Student: The target is a DUF5626 family protein, or possibly one domain of it: MNYTTGSTMYLPYGSYTRKVTGTSIAVSMGFTAKTYVSKNTANTKITSATNPWGQAWLGSLDTPTLSRPSKKSAKVTSQFTNNVASTTVWVKGTIVENHKLVTTYFL

The starting design is an 83-residue minibinder: DEELLRRIERALRDLGRYDPSTQRSYQRVYNAKRGMYYQAKRSGASEEEIQFLLHLLRELLQMAEAQARAARRKAEAAAASHH

Predicted complex (target, then binder):
């Protein structure tokens, strides 16, 4: 499955709140992530994901649903429907290299 | 960049002549993405983010122009079939 790499955010040590968003012509989606970064990289994680949202143009979205593919990633997923098709769309935030929150999405 | 926006607006006006319903939908997209573009410039977003938003606007132009051509062709075909 093809996807887009969006923003990369620096994560300082400790706990912070970050917004994870993706945008295309027809869809914008996102959620709020709380992150914890430790010097012991095994303890670095996304501690929560909340406030899923989506907005569609040229179609509609069903209710966005949050999921946790791993302790270092969180994902919002929805179904985009227009007059032609219905497609699963998503935005994911992933902690990599201990200090980077990378957004990827398929919209 | 101002020329791109003017071209999109022209394409939307052309589309509206033949398919007002589709024009209204594309107008909403344009308003949203234009707003994102101006907000990004106002807030000092990175050049990469600004270029991404311009890319979306260029794609929107292509889509709007294609929709306008398709709507015109449909209208012309309908007129021809009534003779």
């Amino acid at each position: 499955m093809n996807y887009t790499t969006g923003s990369t955010m620096y994560l300082p040590y400790g706990s912070y709140t970050r917004k994870v968003t993706g945008t295309s012509i027809a869809v914008s989606m996102g959620f709020t992530a709380k992150t914890y970064v430790s010097k012991n990289t095994a303890n670095t994680k996304i501690t929560s994901a909340t406030n899923p949202w989506g907005q569609a143009w040229l179609g509609s979205l069903d209710t966005p649903t949050l999921s946790r593919p791993s302790k270092k990633s969180a994902k919002v997923t929805s179904q985009f429907t227009n007059n032609v098709a219905s497609t699963t769309v998503w935005v994911k935030g992933t902690i990599v290299e201990n200090h980077k929150l990378v957004t990827t999405y398929f919209l | 960049d101002e020329e791109l926006l003017r071209r999109i607006e022209r394409a939307l006006r052309d589309l509206g002549r033949y398919d007002p319903s589709t024009q209204r939908s594309y107008q909403r997209v344009y308003n949203a993405k234009r707003g994102m573009y101006y907000q990004a410039k106002r807030s000092g977003a990175s050049e990469e983010e600004i270029q991404f938003l311009l890319h979306l606007l260029r794609e929107l132009l292509q889509m709007a122009e294609a929709q306008a051509r398709a709507a015109r062709r449909k209208a012309e075909a309908a007129a021809a079939s009534h003779h």

How does it sit on the target?

Tutor: Its second and third helices lie against the target's loops. From helix 2, Tyr26, Arg28, Val29 and Ala32 cover the target's Trp57 and Leu58. Binder Val29 and Lys33 also meet target Ile25, as do Leu56, Glu59 and Met63 from helix 3. All the structures and binding effects here are computed from modelled interfaces, not measured.

Student: True or false: changing the binder's Leu56 to Tyr strengthens binding.

Tutor: False; predicted binding gets much weaker. Leu56 rests against the target's Ser24 and Ile25, and the mutant has no reliable pose. A long aromatic side chain may be too bulky there. The starting design remains the baseline.

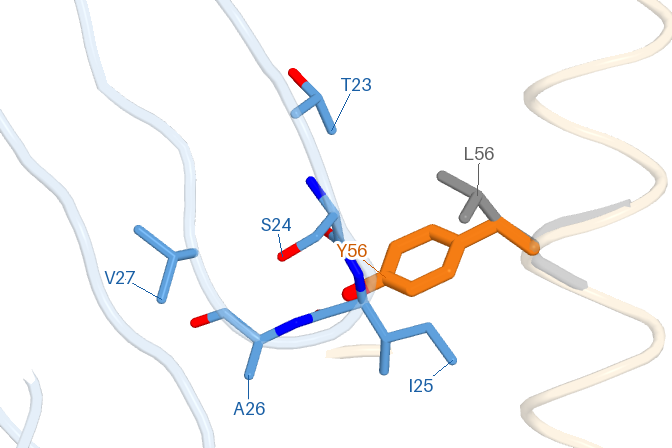
Leu56 to Tyr, laid onto the earlier pose near target Ser24 and Ile25, with the old side chain gray, the new one orange and target residues blue. Each close-up shows one of several predicted models, with close polar atoms joined by dashes; the discussion ignores those that don't recur across predictions.

Student: Hypothetically, would Ala32 to Leu with Leu60 to Ala make the binder worse or better?

Tutor: Far worse, by prediction. Ala32 sits against target Trp57, while Leu60 only grazes target Ile25. The mutant finds no convincing placement. Crowding at 32 or a cavity at 60 could be responsible, but the pair doesn't separate them.

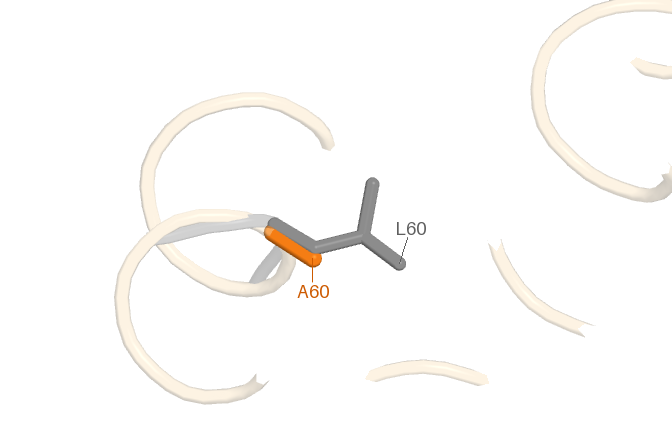
Leu60 to Ala, laid onto the earlier pose, with no target residue near enough to draw.

Student: Would you keep or drop the mutant with Val29 to Met and Glu59 to Trp?

Tutor: Drop it; modelled binding suffers badly. Val29 nestles among the target's Ile25, Trp57 and Leu58, and Glu59 also touches Ile25. No dependable pose remains. Both replacements are larger, so they may overfill the space around Ile25.

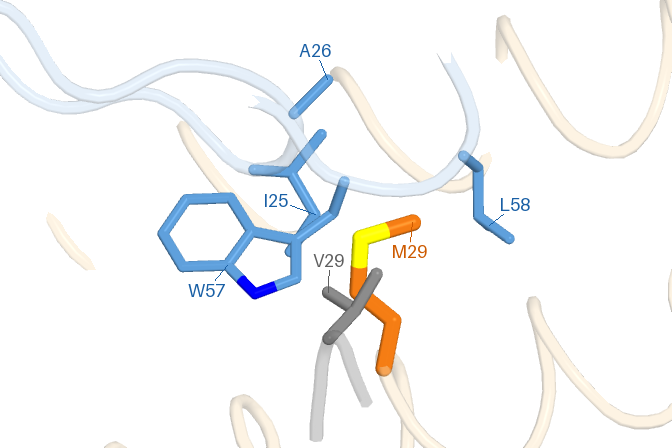
Val29 to Met beside target Ile25, Trp57 and Leu58.

Student: Tell me if Val29 to Ala with Lys33 to Arg compromises binding.

Tutor: Yes, severely, in the prediction, and the pose becomes uncertain. Alanine offers less hydrophobic surface than valine. Arginine keeps the charge but changes the shape of Lys33, which lies against target Thr23 and Ile25 and hydrogen-bonds to the backbone of Ser24. Either substitution could be the cause.

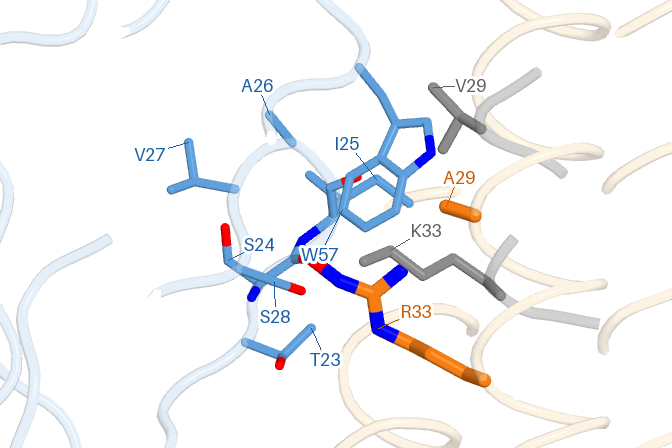
Lys33 to Arg and Val29 to Ala near target Thr23, Ser24, Ile25 and Trp57.

Student: Relative to the baseline, is the Ala70 to His mutant a tighter or looser binder?

Tutor: Much tighter, as computed, so it becomes the baseline. Ala70, on helix 3, has no stable contact with the target. Histidine's ring reaches another target loop, hydrogen-bonding to the backbone of Asn83 and leaning on Val84.

The pose shifts too. Binder Glu59 gains a hydrogen bond to the backbone of target Ile25, Leu60 settles against that residue, and Met63 reaches target Ala26. On helix 2, Val29 and Ala32 leave target Trp57, and Lys33 loses its bond to target Ser24. A better anchored helix 3 seems to outweigh those losses.

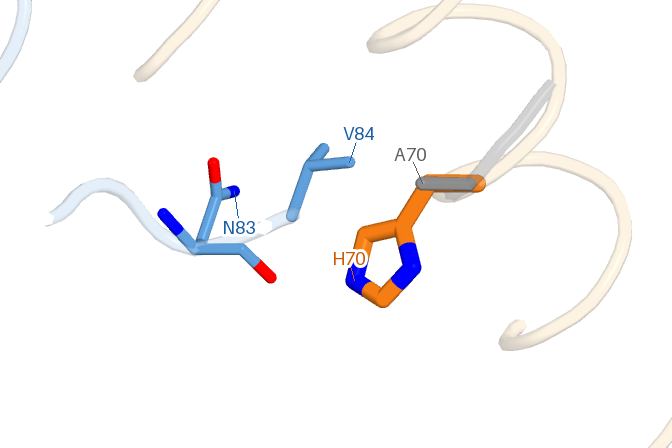
Ala70 to His beside target Asn83 and Val84, with the old binder laid onto the new pose.

Student: Can I order Glu59 to Met without worrying about losing binding?

Tutor: No, binding is expected to drop sharply. Glu59 touches target Ser24 and Ile25 and hydrogen-bonds to the Ile25 backbone. Methionine keeps only the packing against Ile25. This suggests the position needs a polar tip to pair with the loop's backbone.

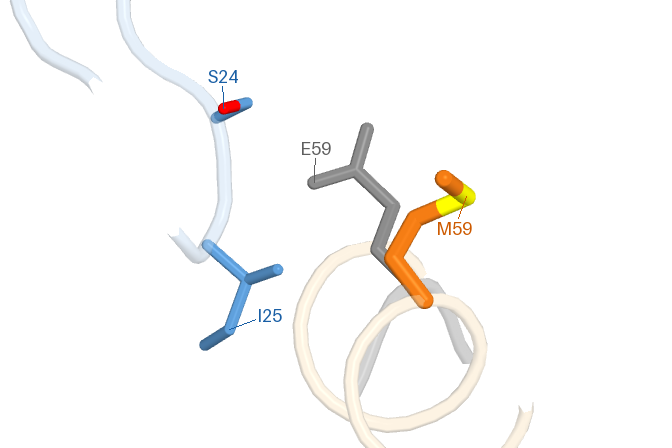
Glu59 to Met beside target Ser24 and Ile25.

Student: True or false: Phe52 to Ile strengthens binding.

Tutor: False; predicted binding gets weaker. In the baseline, this helix 3 ring lies against Thr23 on a target strand. Isoleucine is also hydrophobic, but holds no lasting contact, probably because it is shorter.

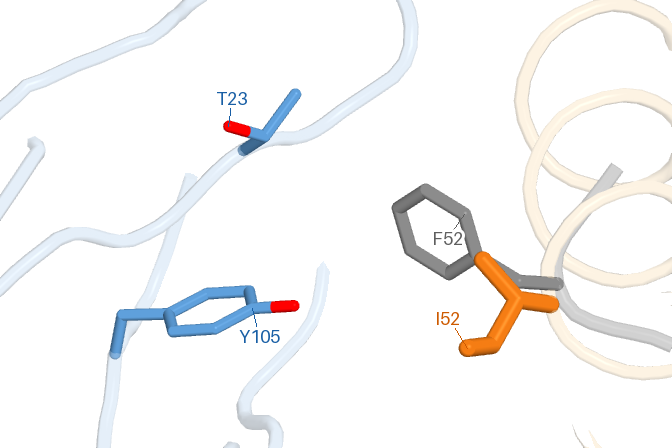
Phe52 to Ile near target Thr23 and Tyr105.

Student: Would Leu60 to Tyr make the binder worse or better?

Tutor: Much worse, according to the model. Both side chains touch target Ile25, so the contacts don't explain it. Perhaps the ring and its hydroxyl fit poorly where leucine sits.

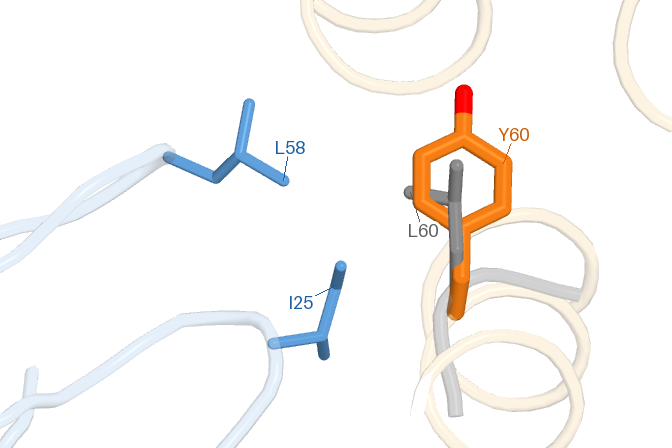
Leu60 to Tyr near target Ile25 and Leu58.

Student: Would you keep Phe52 to Glu or drop it?

Tutor: Drop it; predicted binding suffers greatly. Glutamate trades the packing on target Thr23 for a hydrogen bond to target Tyr105, and the pose shifts. Helix 2 regains its original contacts with target Trp57 and Ser24. Meanwhile, binder Glu59 loses its backbone bond, and Met63 leaves target Ala26 and Leu58. The new bond apparently cannot make up for loosening helix 3.

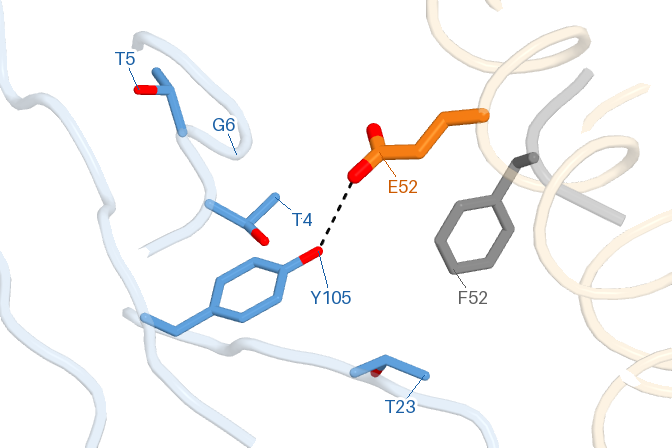
Phe52 to Glu near target Thr23 and Tyr105.

Student: Tell me if Glu59 to Gln with Gln67 to Glu compromises binding.

Tutor: It doesn't; it strengthens predicted binding, and this mutant becomes the baseline. Gln59 no longer touches target Ser24, but keeps the packing and backbone bond at Ile25. Glu67 retains glutamine's hydrogen bond to target Asn83 and its contact with Val84, and now packs against Asn83 as well. Binder Ala66 also meets Val84.

In effect, a negative charge moves along helix 3. A neutral amide may suit the hydrophobic surroundings of Ile25, and a carboxylate may suit Asn83, but neither substitution can be credited alone.

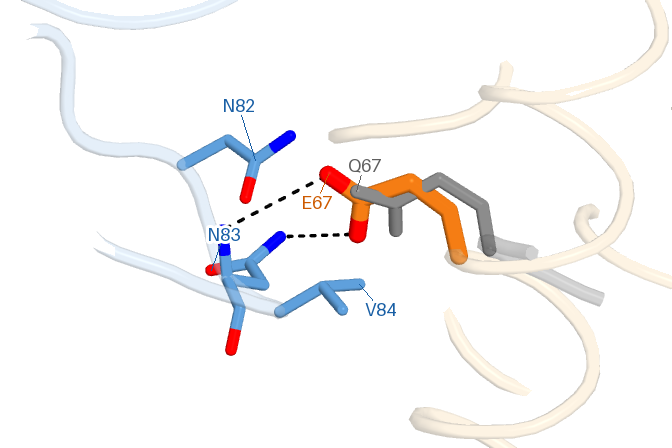
Gln67 to Glu beside target Asn82, Asn83 and Val84.

Student: Against this baseline, is Ala32 to Arg tighter or looser?

Tutor: Neither; computed affinity is about the same, so the baseline stands. In this pose, neither alanine nor arginine makes a steady target contact, which probably explains why a long, charged side chain is tolerated.

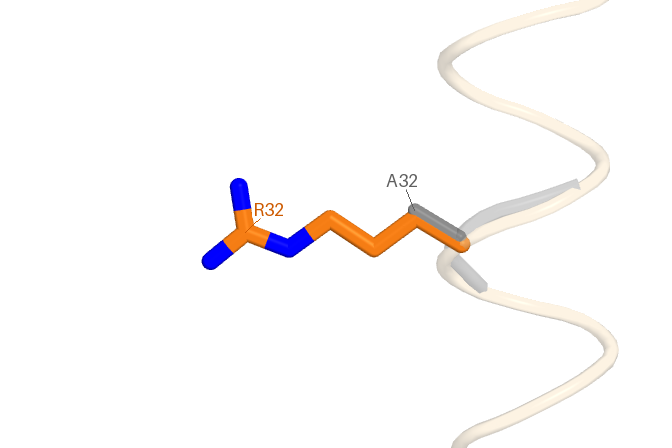
Ala32 to Arg, with no target residue within drawing range.

Student: Can I order Leu60 to Ala with Glu67 to Asp without risking binding?

Tutor: No, predicted binding falls steeply, and no trustworthy pose emerges. Alanine removes most of the side chain that meets target Ile25. Aspartate keeps the charge but is one carbon shorter, perhaps too short for target Asn83 and Val84. Both mutants containing Ala60 fare badly, though each carries another substitution.

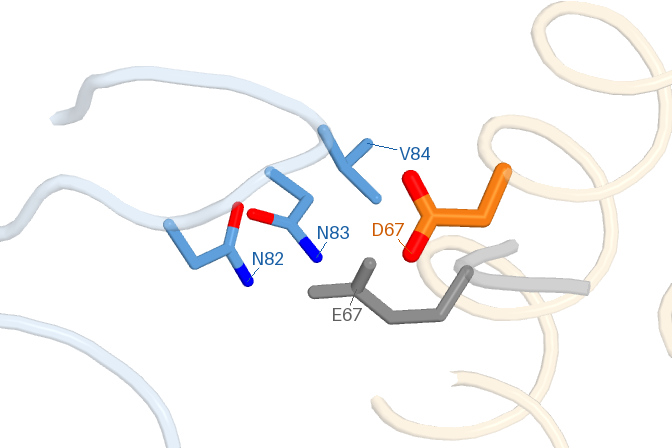
Glu67 to Asp near target Asn82, Asn83 and Val84.

Student: True or false: the binder's Ser25 to Thr strengthens binding.

Tutor: False; modelled binding is essentially unchanged, and serine stays. This helix 2 residue just brushes target Leu58. Threonine brushes Trp57 too, but its extra methyl seems too peripheral to matter.

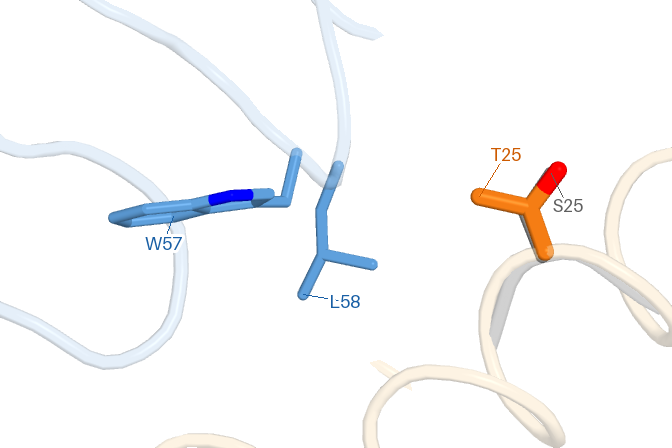
Binder Ser25 to Thr near target Trp57 and Leu58.

Student: Hypothetically, would Glu65 to Gln make the binder worse or better?

Tutor: Neither, by prediction, so glutamate stays. Although it is on helix 3, position 65 has no consistent target contact with either side chain, and its charge appears unimportant for binding.

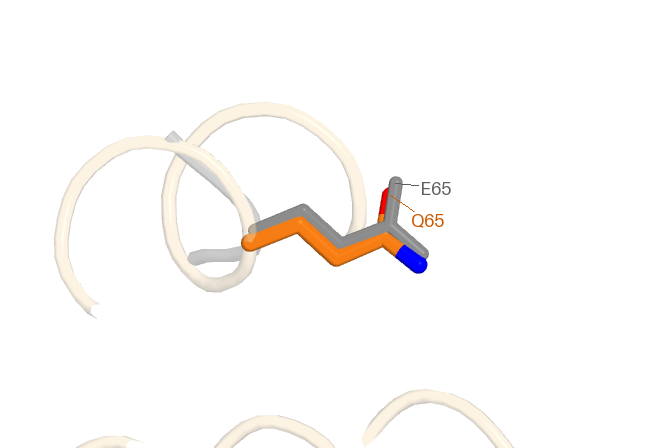
Glu65 to Gln, with no target residue close enough to show.

Student: Would you keep Leu56 to Val or drop it?

Tutor: Drop it; expected binding suffers. Leucine covers target Ser24 and Ile25, whereas the shorter valine only skims Ile25. Binder Gln59 gains a hydrogen bond to the backbone of target Leu107, but His70 loses its packing on target Val84. Valine probably lacks the reach this spot needs.

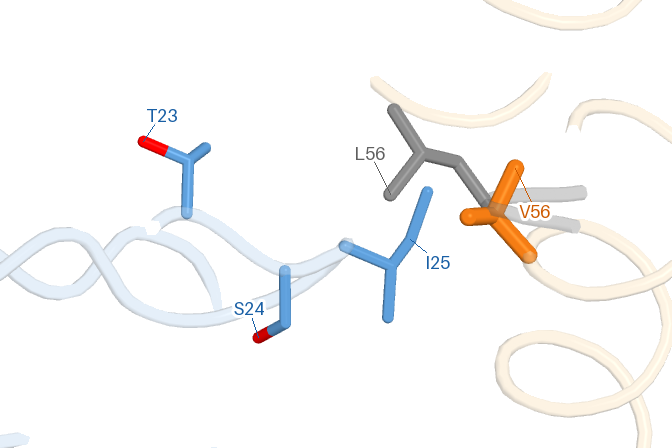
Leu56 to Val near target Thr23, Ser24 and Ile25.

Student: Tell me if Tyr26 to Phe with Leu56 to Gln compromises binding.

Tutor: Yes, heavily, in the model. Phe26 keeps tyrosine's contact with target Leu58 and adds Trp57, while Gln56 keeps target Ile25 but loses Ser24. A polar amide replacing leucine is a plausible cause, given the other results at 56, though losing tyrosine's hydroxyl could also matter.

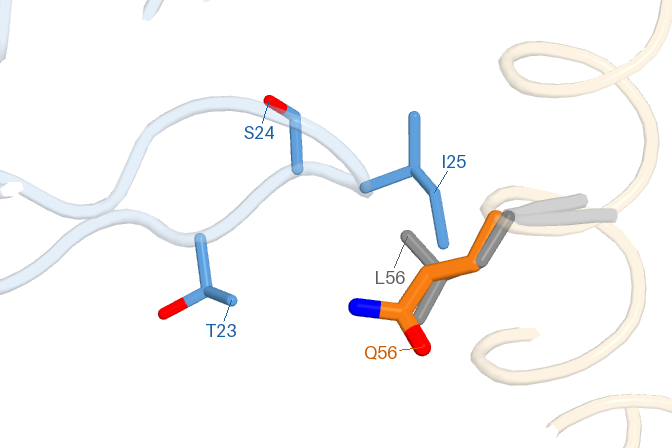
Leu56 to Gln near target Thr23, Ser24 and Ile25.

Student: Which design comes out best overall?

Tutor: The one carrying Glu59 to Gln, Gln67 to Glu and Ala70 to His. It has a confidently modelled interface and is predicted to bind far better than the start: DEELLRRIERALRDLGRYDPSTQRSYQRVYNAKRGMYYQAKRSGASEEEIQFLLHLLRQLLQMAEAEARHARRKAEAAAASHH

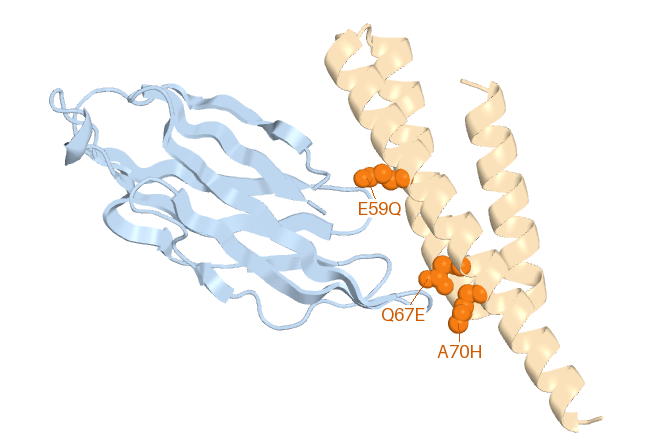
The final complex, with the target pale blue, the binder pale orange and the side chains that differ from the start as orange spheres.

Student: So what does this target want from a binder?

Tutor: The predictions favor a helix 3 that spans two target loops. Around target Ile25, they favor medium-sized hydrophobic side chains, Leu56 and Leu60, beside a polar residue at 59 that can hydrogen-bond to the backbone. At target Asn83 and Val84, they favor His70, the only substitution to help on its own, which packs against both in the final model. Glu67 packs there too and hydrogen-bonds to Asn83.

Between the loops, binder Met63 meets target Ala26, Leu58 and Phe80. Helix 2 adds Tyr26 and Val29 against target Leu58, Val29 and Lys33 against Ile25, and a hydrogen bond from Thr22 to Asn83, though none of these is tested singly. Phe52 is also favored over isoleucine or glutamate, despite not being among the final model's contacts.

The predictions argue against tyrosine at 56 or 60, valine at 56, and a side chain at 59 that gives up the backbone bond. Mutants that resize Val29 or shorten Leu60 or Glu67 also fare poorly, though only ever as pairs. The substitutions at binder positions 25, 32 and 65 make little difference in the final pose, so the predictions favor attention to the fit at the two loops.